# Side-chain swaps in a minibinder against an SH2 domain-containing protein

The target was an SH2 domain-containing protein from Strongyloidea.

Target sequence: MVNHYASAVTVQVSASKTPPHRRVSLLERIVRSHPIWYLQHLGRPAATHLLKQMEPGNFIVRSSSKPGCMAISVRLPNEHEALTDHYIVQYGARGNVIRLESSPYSFSSLPLLIEHYCLHPEELQICLCLPYAVLACQTTKELQSLALLGQGKCVVEV

Starting binder sequence: MSIEEYKDEFEEVEESASDFIFLAKLNGISKETGLKSYSNLLDDIIKANKDDDDDDDEEIEKLKKKYVDSFKKELDKQ

The two are predicted to dock like this:
């Protein structure tokens, strides 16, 4: 699933020579940075220790000990006593409806769920926020290069 | 938890070591802080799984040091 996104985007790079005023959308940043925030080998303790060293709103989507679920771990603002919070992500019976546990909001894909919570905190204590390195990218090519470093590829532009 | 079960837990965490190093680097976290954070992660896993039996403490700490040293070698390559 992740590799499909990366492969398709990489093939289409040549069209990105358009003028620099063309902005990379939030959704495109989320999709293209998937290897950076989607880390299924990380458990809750690893995510917690990493997030303590990251910026408020930064997040990791990871495995959950709850069968059939994932989790989103989020760095909380510094004024909180607990520096992280964790939310269970549920899939519908057919895997095509995704939502936070007990949330009234459901989505057709993980990137759309993340986009929503980047823009609207809703039941979260803070909006999700992509890492600064991702937000600082000005072009699709920069995003692709950064995401490849997350996969352990040889691209080194960042 | 037996020493072999701790080894399984630490190896599962080690599978994420490259992700851990990459995210730390991406966010400007120093190698020193990253190493300390990884060591603390292993300590928290030990705490979470420790039985009342004290016989394994020295052996568990020796095992932890092996994985911290392995992580440090990988970290220093970056």

All structures and binding outcomes here were computed, and none was measured.

## 1. Asp19Gln

Engineered into the starting binder, Asp19Gln loosened predicted binding. Asp19, in the binder's first helix, had rested against target Leu39, whereas the mutant could not be placed reliably on the target. Glutamine is longer and uncharged, and either difference may have mattered. Asp19 was kept.

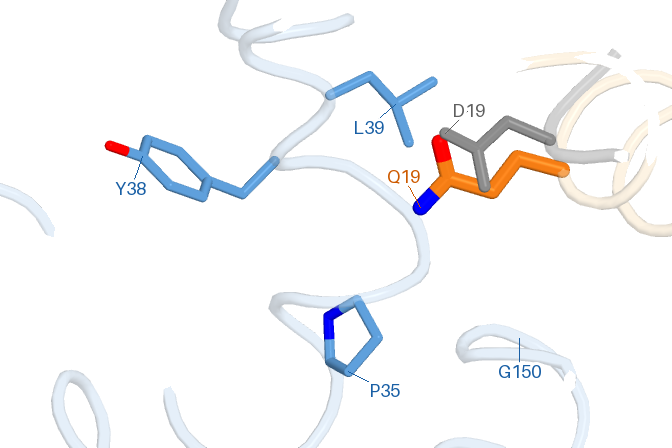
Asp19Gln near target Pro35, Tyr38, Leu39 and Gly150, with the old side chain gray, the new one orange and target residues blue. The close-ups each come from a single predicted structure, whose polar contacts are dashed; the text follows the consensus of the predictions, so the two can differ.

## 2. Phe20Ile

Phe20Ile greatly weakened modelled binding. The binder's Phe20 ring had lain against target Leu50, and no dependable complex emerged without it. Isoleucine is also hydrophobic, so the rejected swap suggested that this first-helix position needed the ring's reach or flat face.

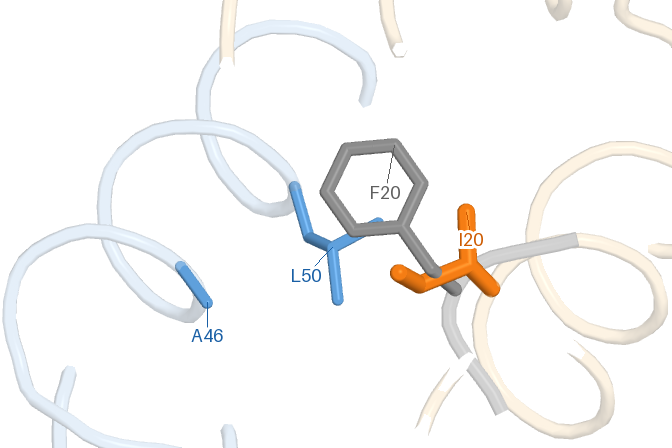
Phe20Ile beside target Ala46 and Leu50.

## 3. Ala24Met + Leu41Asn

With Ala24Met + Leu41Asn, predicted binding weakened sharply. Binder Ala24 had only grazed target Leu50, while Leu41, in the binder's second helix, had nestled against target Pro45, Ala46 and His49. The mutant's placement was uncertain, and it was dropped. Methionine may have crowded the interface, or polar asparagine may have spoiled a largely nonpolar contact.

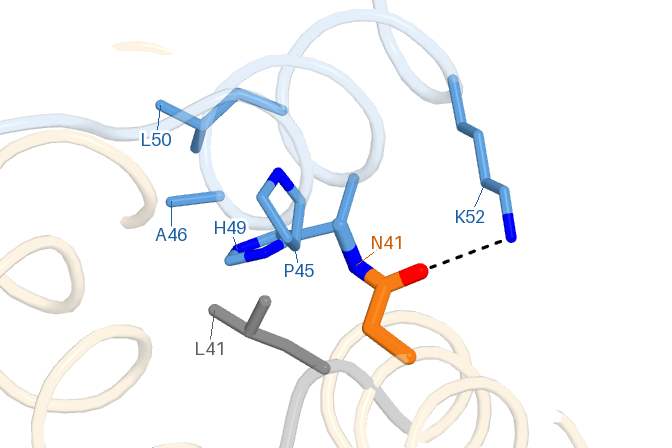
Leu41Asn with target Pro45, Ala46, His49, Leu50 and Lys52.

## 4. Ser16Ala + Leu41Ile

As I read the prediction, Ser16Ala + Leu41Ile was a loss for binding. Binder Ser16 had touched target Leu42, and binder Leu41 had covered target Pro45, Ala46 and His49. One swap removed a hydroxyl and the other moved a side-chain branch toward the backbone. With no trustworthy complex, contacts could not apportion the loss, and neither swap was kept.

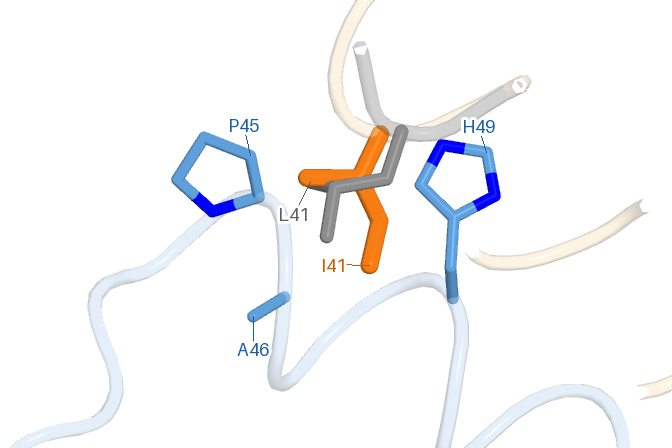
Leu41Ile beside target Pro45, Ala46 and His49.

## 5. Phe20Val + Asn27Val

Per the modelling, Phe20Val + Asn27Val appeared to compromise binding severely. Binder Phe20 and Asn27 had met target Leu50 and Met54, respectively, but the mutant found no clear orientation. Valine is much shorter than phenylalanine and a relatively poor helix former, so lost packing and a less stable first helix were both plausible. The starting binder remained the best design so far.

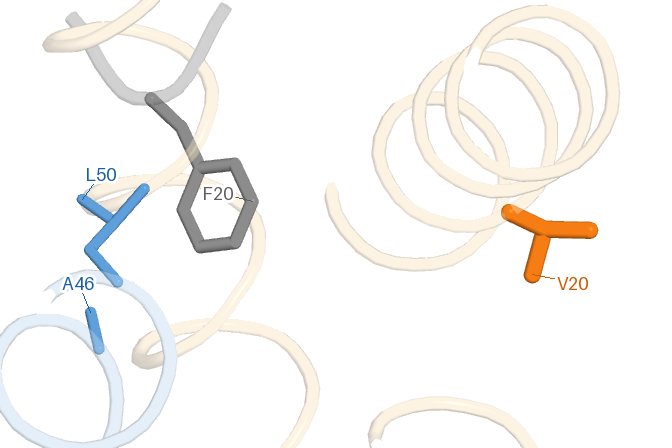
Phe20Val laid onto the earlier design's pose, near target Ala46 and Leu50.

## 6. Leu26Ile + Lys66Glu

Once Leu26Ile + Lys66Glu was introduced, the predicted interaction strengthened greatly. Leu26, late in the binder's first helix, had contacted target Ile36, Pro131, Ala133 and Leu146. Isoleucine kept target Ile36 and Leu146 and traded the others for Leu149. Along the same helix, binder Asp19 gained target Leu42, binder Phe20 gained target Ala46, and binder Leu23 gained target Met54.

Position 66, in the binder's third helix, made no lasting target contact as lysine or glutamate. Isoleucine may have let the first helix seat better, but the charge reversal could also have contributed. Both swaps were carried forward.

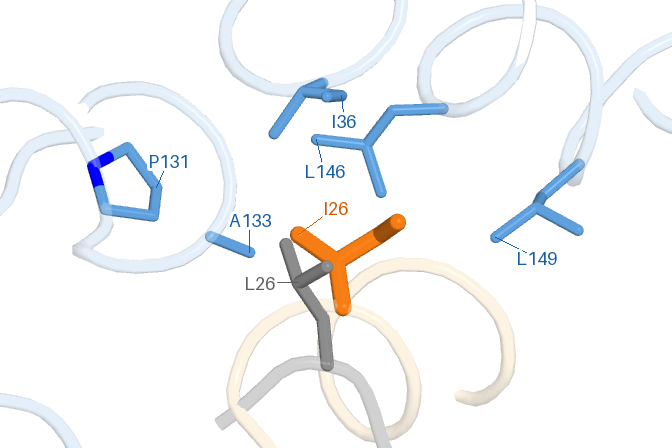
Leu26Ile among target Ile36, Pro131, Ala133, Leu146 and Leu149.

## 7. Leu23Lys + Ile29Leu

Engineered into the best design so far, Leu23Lys + Ile29Leu loosened computed binding drastically. Binder Leu23 had sat among target Ile36, Leu39, Leu50, Met54 and Ile60, while Ile29, in a binder loop, had leaned on target Gln53. No convincing complex remained, and the mutant was discarded. Burying a charge among hydrophobic side chains seemed the likelier problem, although the swaps were not separated.

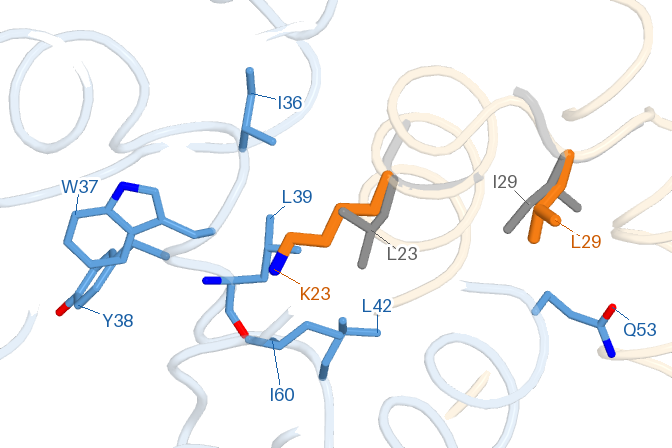
Leu23Lys + Ile29Leu laid onto the earlier design's pose, with target residues including Ile36, Leu39, Gln53 and Ile60.

## 8. Glu15Asn

Glu15Asn had essentially no effect on predicted binding. Both side chains, on the binder's first helix, only brushed target His41. Shortening this peripheral residue and removing its charge apparently mattered little, and Glu15 stayed.

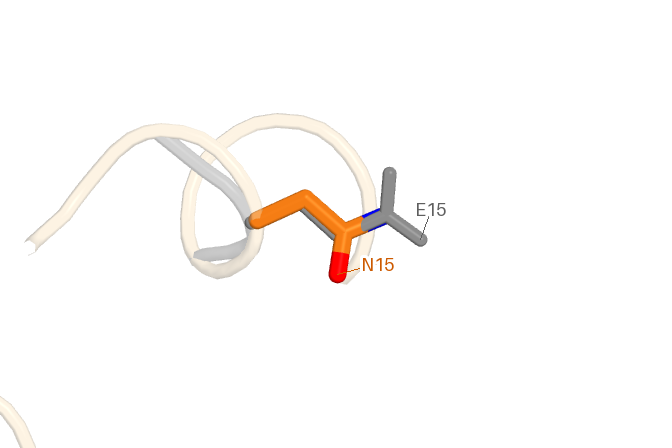
Glu15Asn, with no target residue close enough to be drawn.

## 9. Ile26Tyr

With Ile26Tyr, modelled binding weakened steeply. Tyrosine still reached target Ile36 and Leu146 but gave up Leu149. Binder Phe22 also lost target Leu149, while picking up target Leu39. The bulky ring may have disturbed the neighbouring packing, and Ile26 was retained.

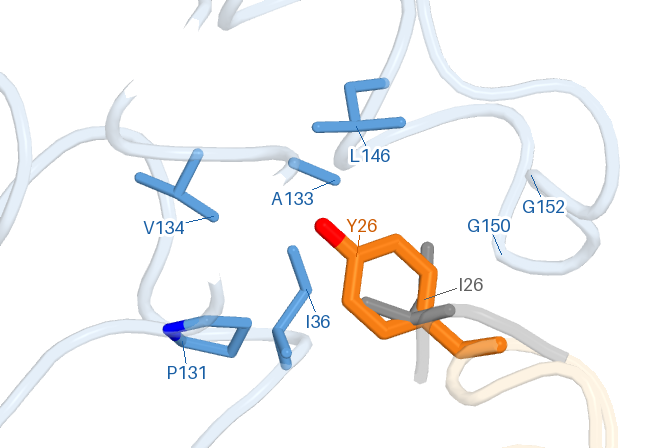
Ile26Tyr with target residues including Ile36, Pro131, Ala133 and Leu146.

## 10. Phe20Val + Ile29Ser

The way I saw it, Phe20Val + Ile29Ser was a heavy loss for predicted binding. Binder Phe20 had spanned target Ala46 and Leu50, and binder Ile29 had met target Gln53. The mutant had no well-defined position on the target and was set aside. Both swaps removed nonpolar surface, and the result fitted a need for the ring at position 20 without clearing serine of blame.

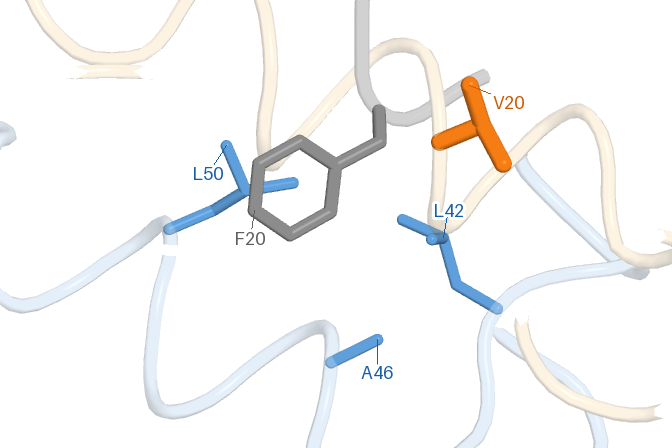
Phe20Val laid onto the earlier design's pose, near target Leu42, Ala46 and Leu50.

## 11. Leu41Ile

Per the calculation, Leu41Ile appeared to compromise binding. Isoleucine touched target Pro45, Ala46 and His49, just as leucine had, but binder Asp19 lost target Leu42. Branching nearer the backbone may have altered the binder's seating or suited the helix less well. Leu41 stayed.

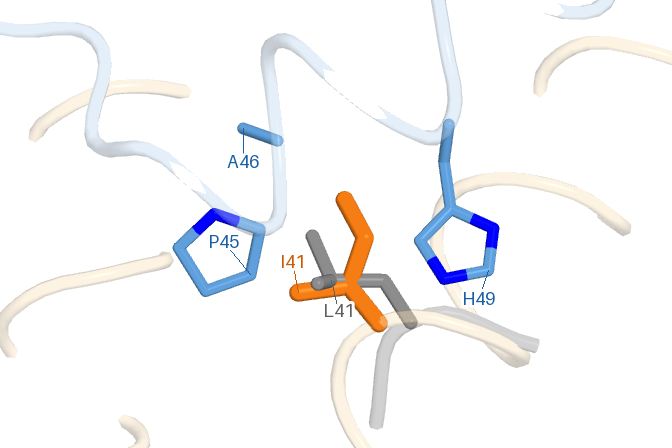
Leu41Ile with target Pro45, Ala46 and His49.

## 12. Ser16Gly

Once Ser16Gly was introduced, the computed interaction strengthened substantially. Serine, in the binder's first helix, had pressed against target Leu42, whereas glycine only skimmed target His41 and Leu42. No new packing explained the gain. Glycine usually costs helix stability, so perhaps removing the side chain relieved enough crowding to outweigh that cost. This mutant became the best design so far.

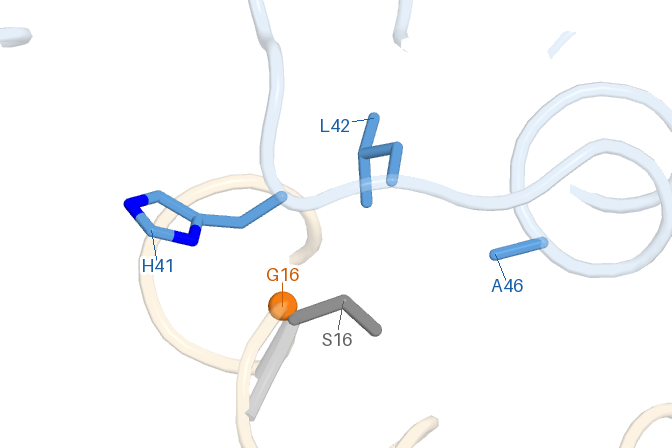
Ser16Gly near target His41, Leu42 and Ala46.

## 13. Ile45Val

Engineered into the best design so far, Ile45Val roughly preserved predicted binding. Neither residue, in the binder's second helix, engaged the target consistently, which probably explained why trimming a carbon changed so little. The swap was not adopted.

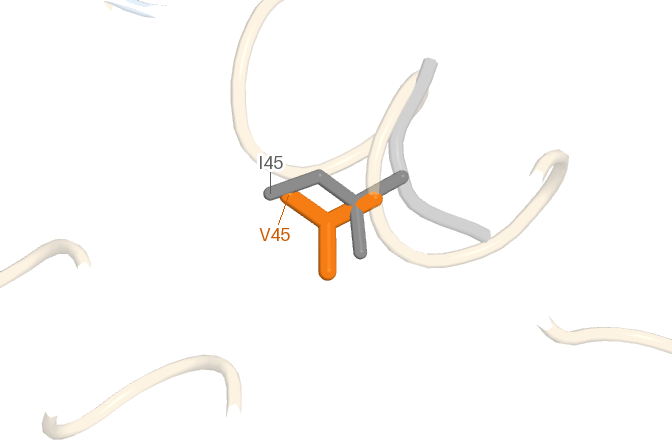
Ile45Val, with no target residue near enough to be shown.

## 14. Ala24Pro + Ile26Asp

Ala24Pro + Ile26Asp severely weakened modelled binding. Binder Ala24 had made glancing contact with target Leu50, and binder Ile26 had rested on target Ile36 and Leu146. The mutant yielded no credible bound arrangement and was rejected. Proline could have broken the first helix, while aspartate would have brought charge to a hydrophobic patch. Either might have sufficed.

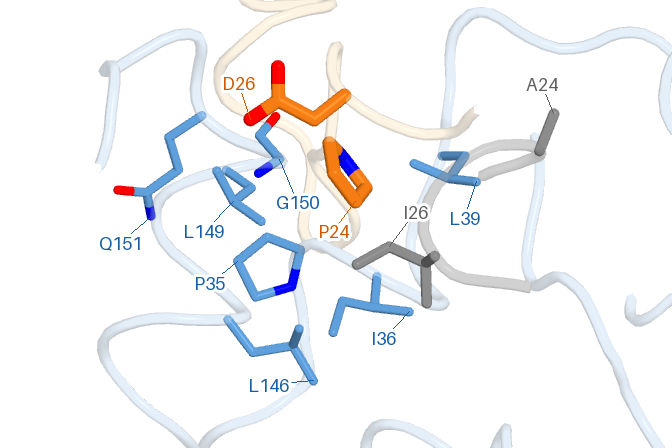
Ala24Pro + Ile26Asp laid onto the earlier design's pose, with target residues including Ile36, Leu39, Leu146 and Leu149.

## 15. Gly16Ser + Asn40Asp

With Gly16Ser + Asn40Asp, predicted binding fell sharply. The restored serine again lay against target Leu42. Position 40, in the binder's second helix, only grazed target His49 before and after. Undoing the favorable glycine swap probably hurt, but the added charge could have mattered too. Neither swap was kept.

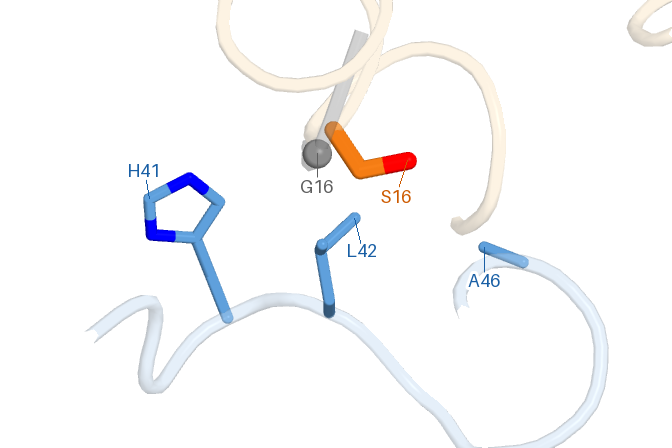
Gly16Ser near target His41, Leu42 and Ala46.

## 16. Ile26Trp + Asp44Asn

On my reading, Ile26Trp + Asp44Asn was a large loss for computed binding. Tryptophan kept target Ile36 and Leu146 and added Pro131, Ala133 and Val134. In the binder's second helix, Asp44 had hydrogen-bonded to target His49, whereas asparagine merely brushed target His49 and Lys52.

The wider interface shifted too. Binder Asp19 gained a hydrogen bond to the backbone of target His41, and the backbone of binder Ser37 gained one to target His49. Binder Phe20 exchanged target Ala46 for His49, while binder Asn27 and Ile29 lost target Met54 and Gln53, respectively. The large ring, the lost aspartate bond or both may have displaced the binder, and the mutant was dropped.

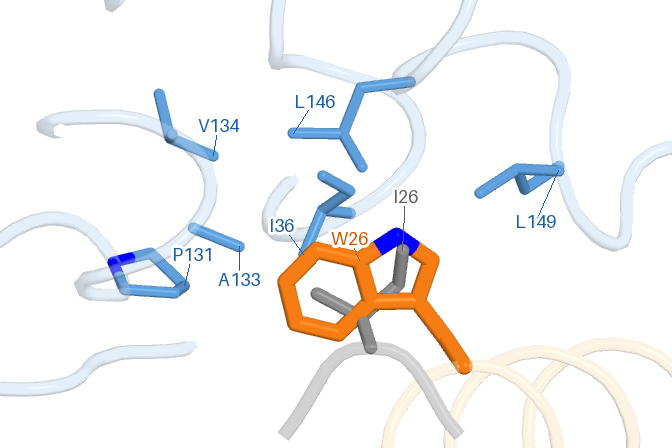
Ile26Trp among target Ile36, Pro131, Ala133, Val134, Leu146 and Leu149.

## 17. Leu23Met + Asn27Phe

Per the prediction, Leu23Met + Asn27Phe appeared to compromise binding badly. Methionine retained target Leu39, Leu50, Met54 and Ile60 and added Ile36. Phenylalanine retained target Met54 and added Asn58 and Pro131. Binder Phe20 gained target His49, but binder Ile26 lost target Ile36. These mostly broader contacts did not readily explain the loss, though the longer side chains may have strained the fit. Neither swap was adopted.

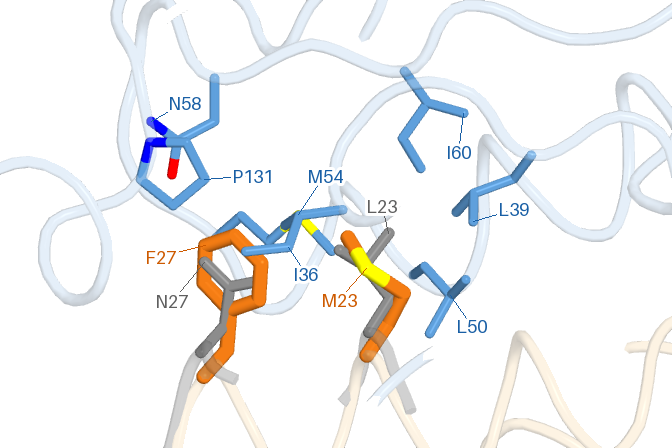
Leu23Met + Asn27Phe with target Ile36, Leu39, Leu50, Met54, Asn58, Ile60 and Pro131.

## 18. Asn40Asp

Once Asn40Asp was introduced alone, the modelled interaction weakened greatly. Both side chains made only faint contact with target His49, so contacts offered no explanation. Another negative charge near binder Asp43 and Asp44 may have been unfavorable. This rejected swap showed that the loss in mutant 15 could not simply be assigned to serine.

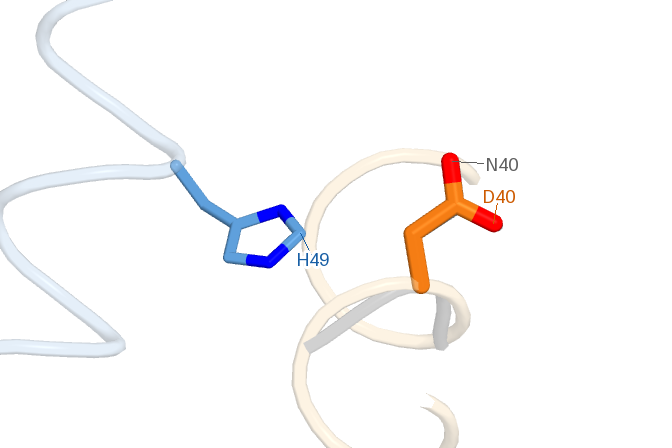
Asn40Asp beside target His49.

## The final design and what the target favored

The best design overall was mutant 12, which carried Ser16Gly + Leu26Ile + Lys66Glu. It was predicted to bind far better than the starting binder, and its interface was modelled with confidence.

Final binder sequence: MSIEEYKDEFEEVEEGASDFIFLAKINGISKETGLKSYSNLLDDIIKANKDDDDDDDEEIEKLKKEYVDSFKKELDKQ

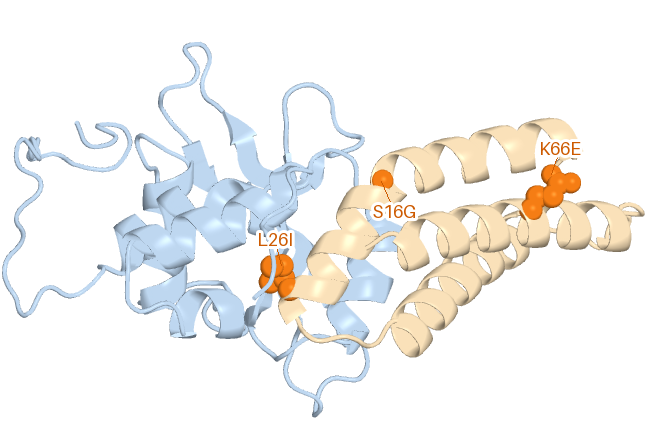
The whole final complex, with the target pale blue, the binder pale orange and side chains that differ from the start as orange spheres.

The predictions favored a largely hydrophobic face on the binder's first helix. They preferred a ring at Phe20 against target Ala46 and Leu50, and were best with binder Leu23 amid target Leu39, Leu50, Met54 and Ile60 and a compact binder Ile26 against target Ile36 and Leu146. Binder Phe22, never swapped, covered target Ile36, Leu149 and Gly150. Earlier in that helix, glycine beat serine at position 16, and aspartate beat glutamine at 19.

On the binder's second helix, the predictions favored leucine over isoleucine at 41, against target Pro45, Ala46 and His49, and neutral asparagine over aspartate at 40. The final interface also included the hydrogen bond from binder Asp44 to target His49, binder Asn27 against target Met54, and binder Ile29 and Thr33 against target Gln53.

The predictions disfavored smaller branched residues at binder position 20 and tyrosine at 26. Charge at 23 or 26, tryptophan at 26, and proline or methionine at 24 also fared poorly, though only in paired swaps. Overall, modelled binding seemed to reward a close fit of shape more than added bulk or extra contacts.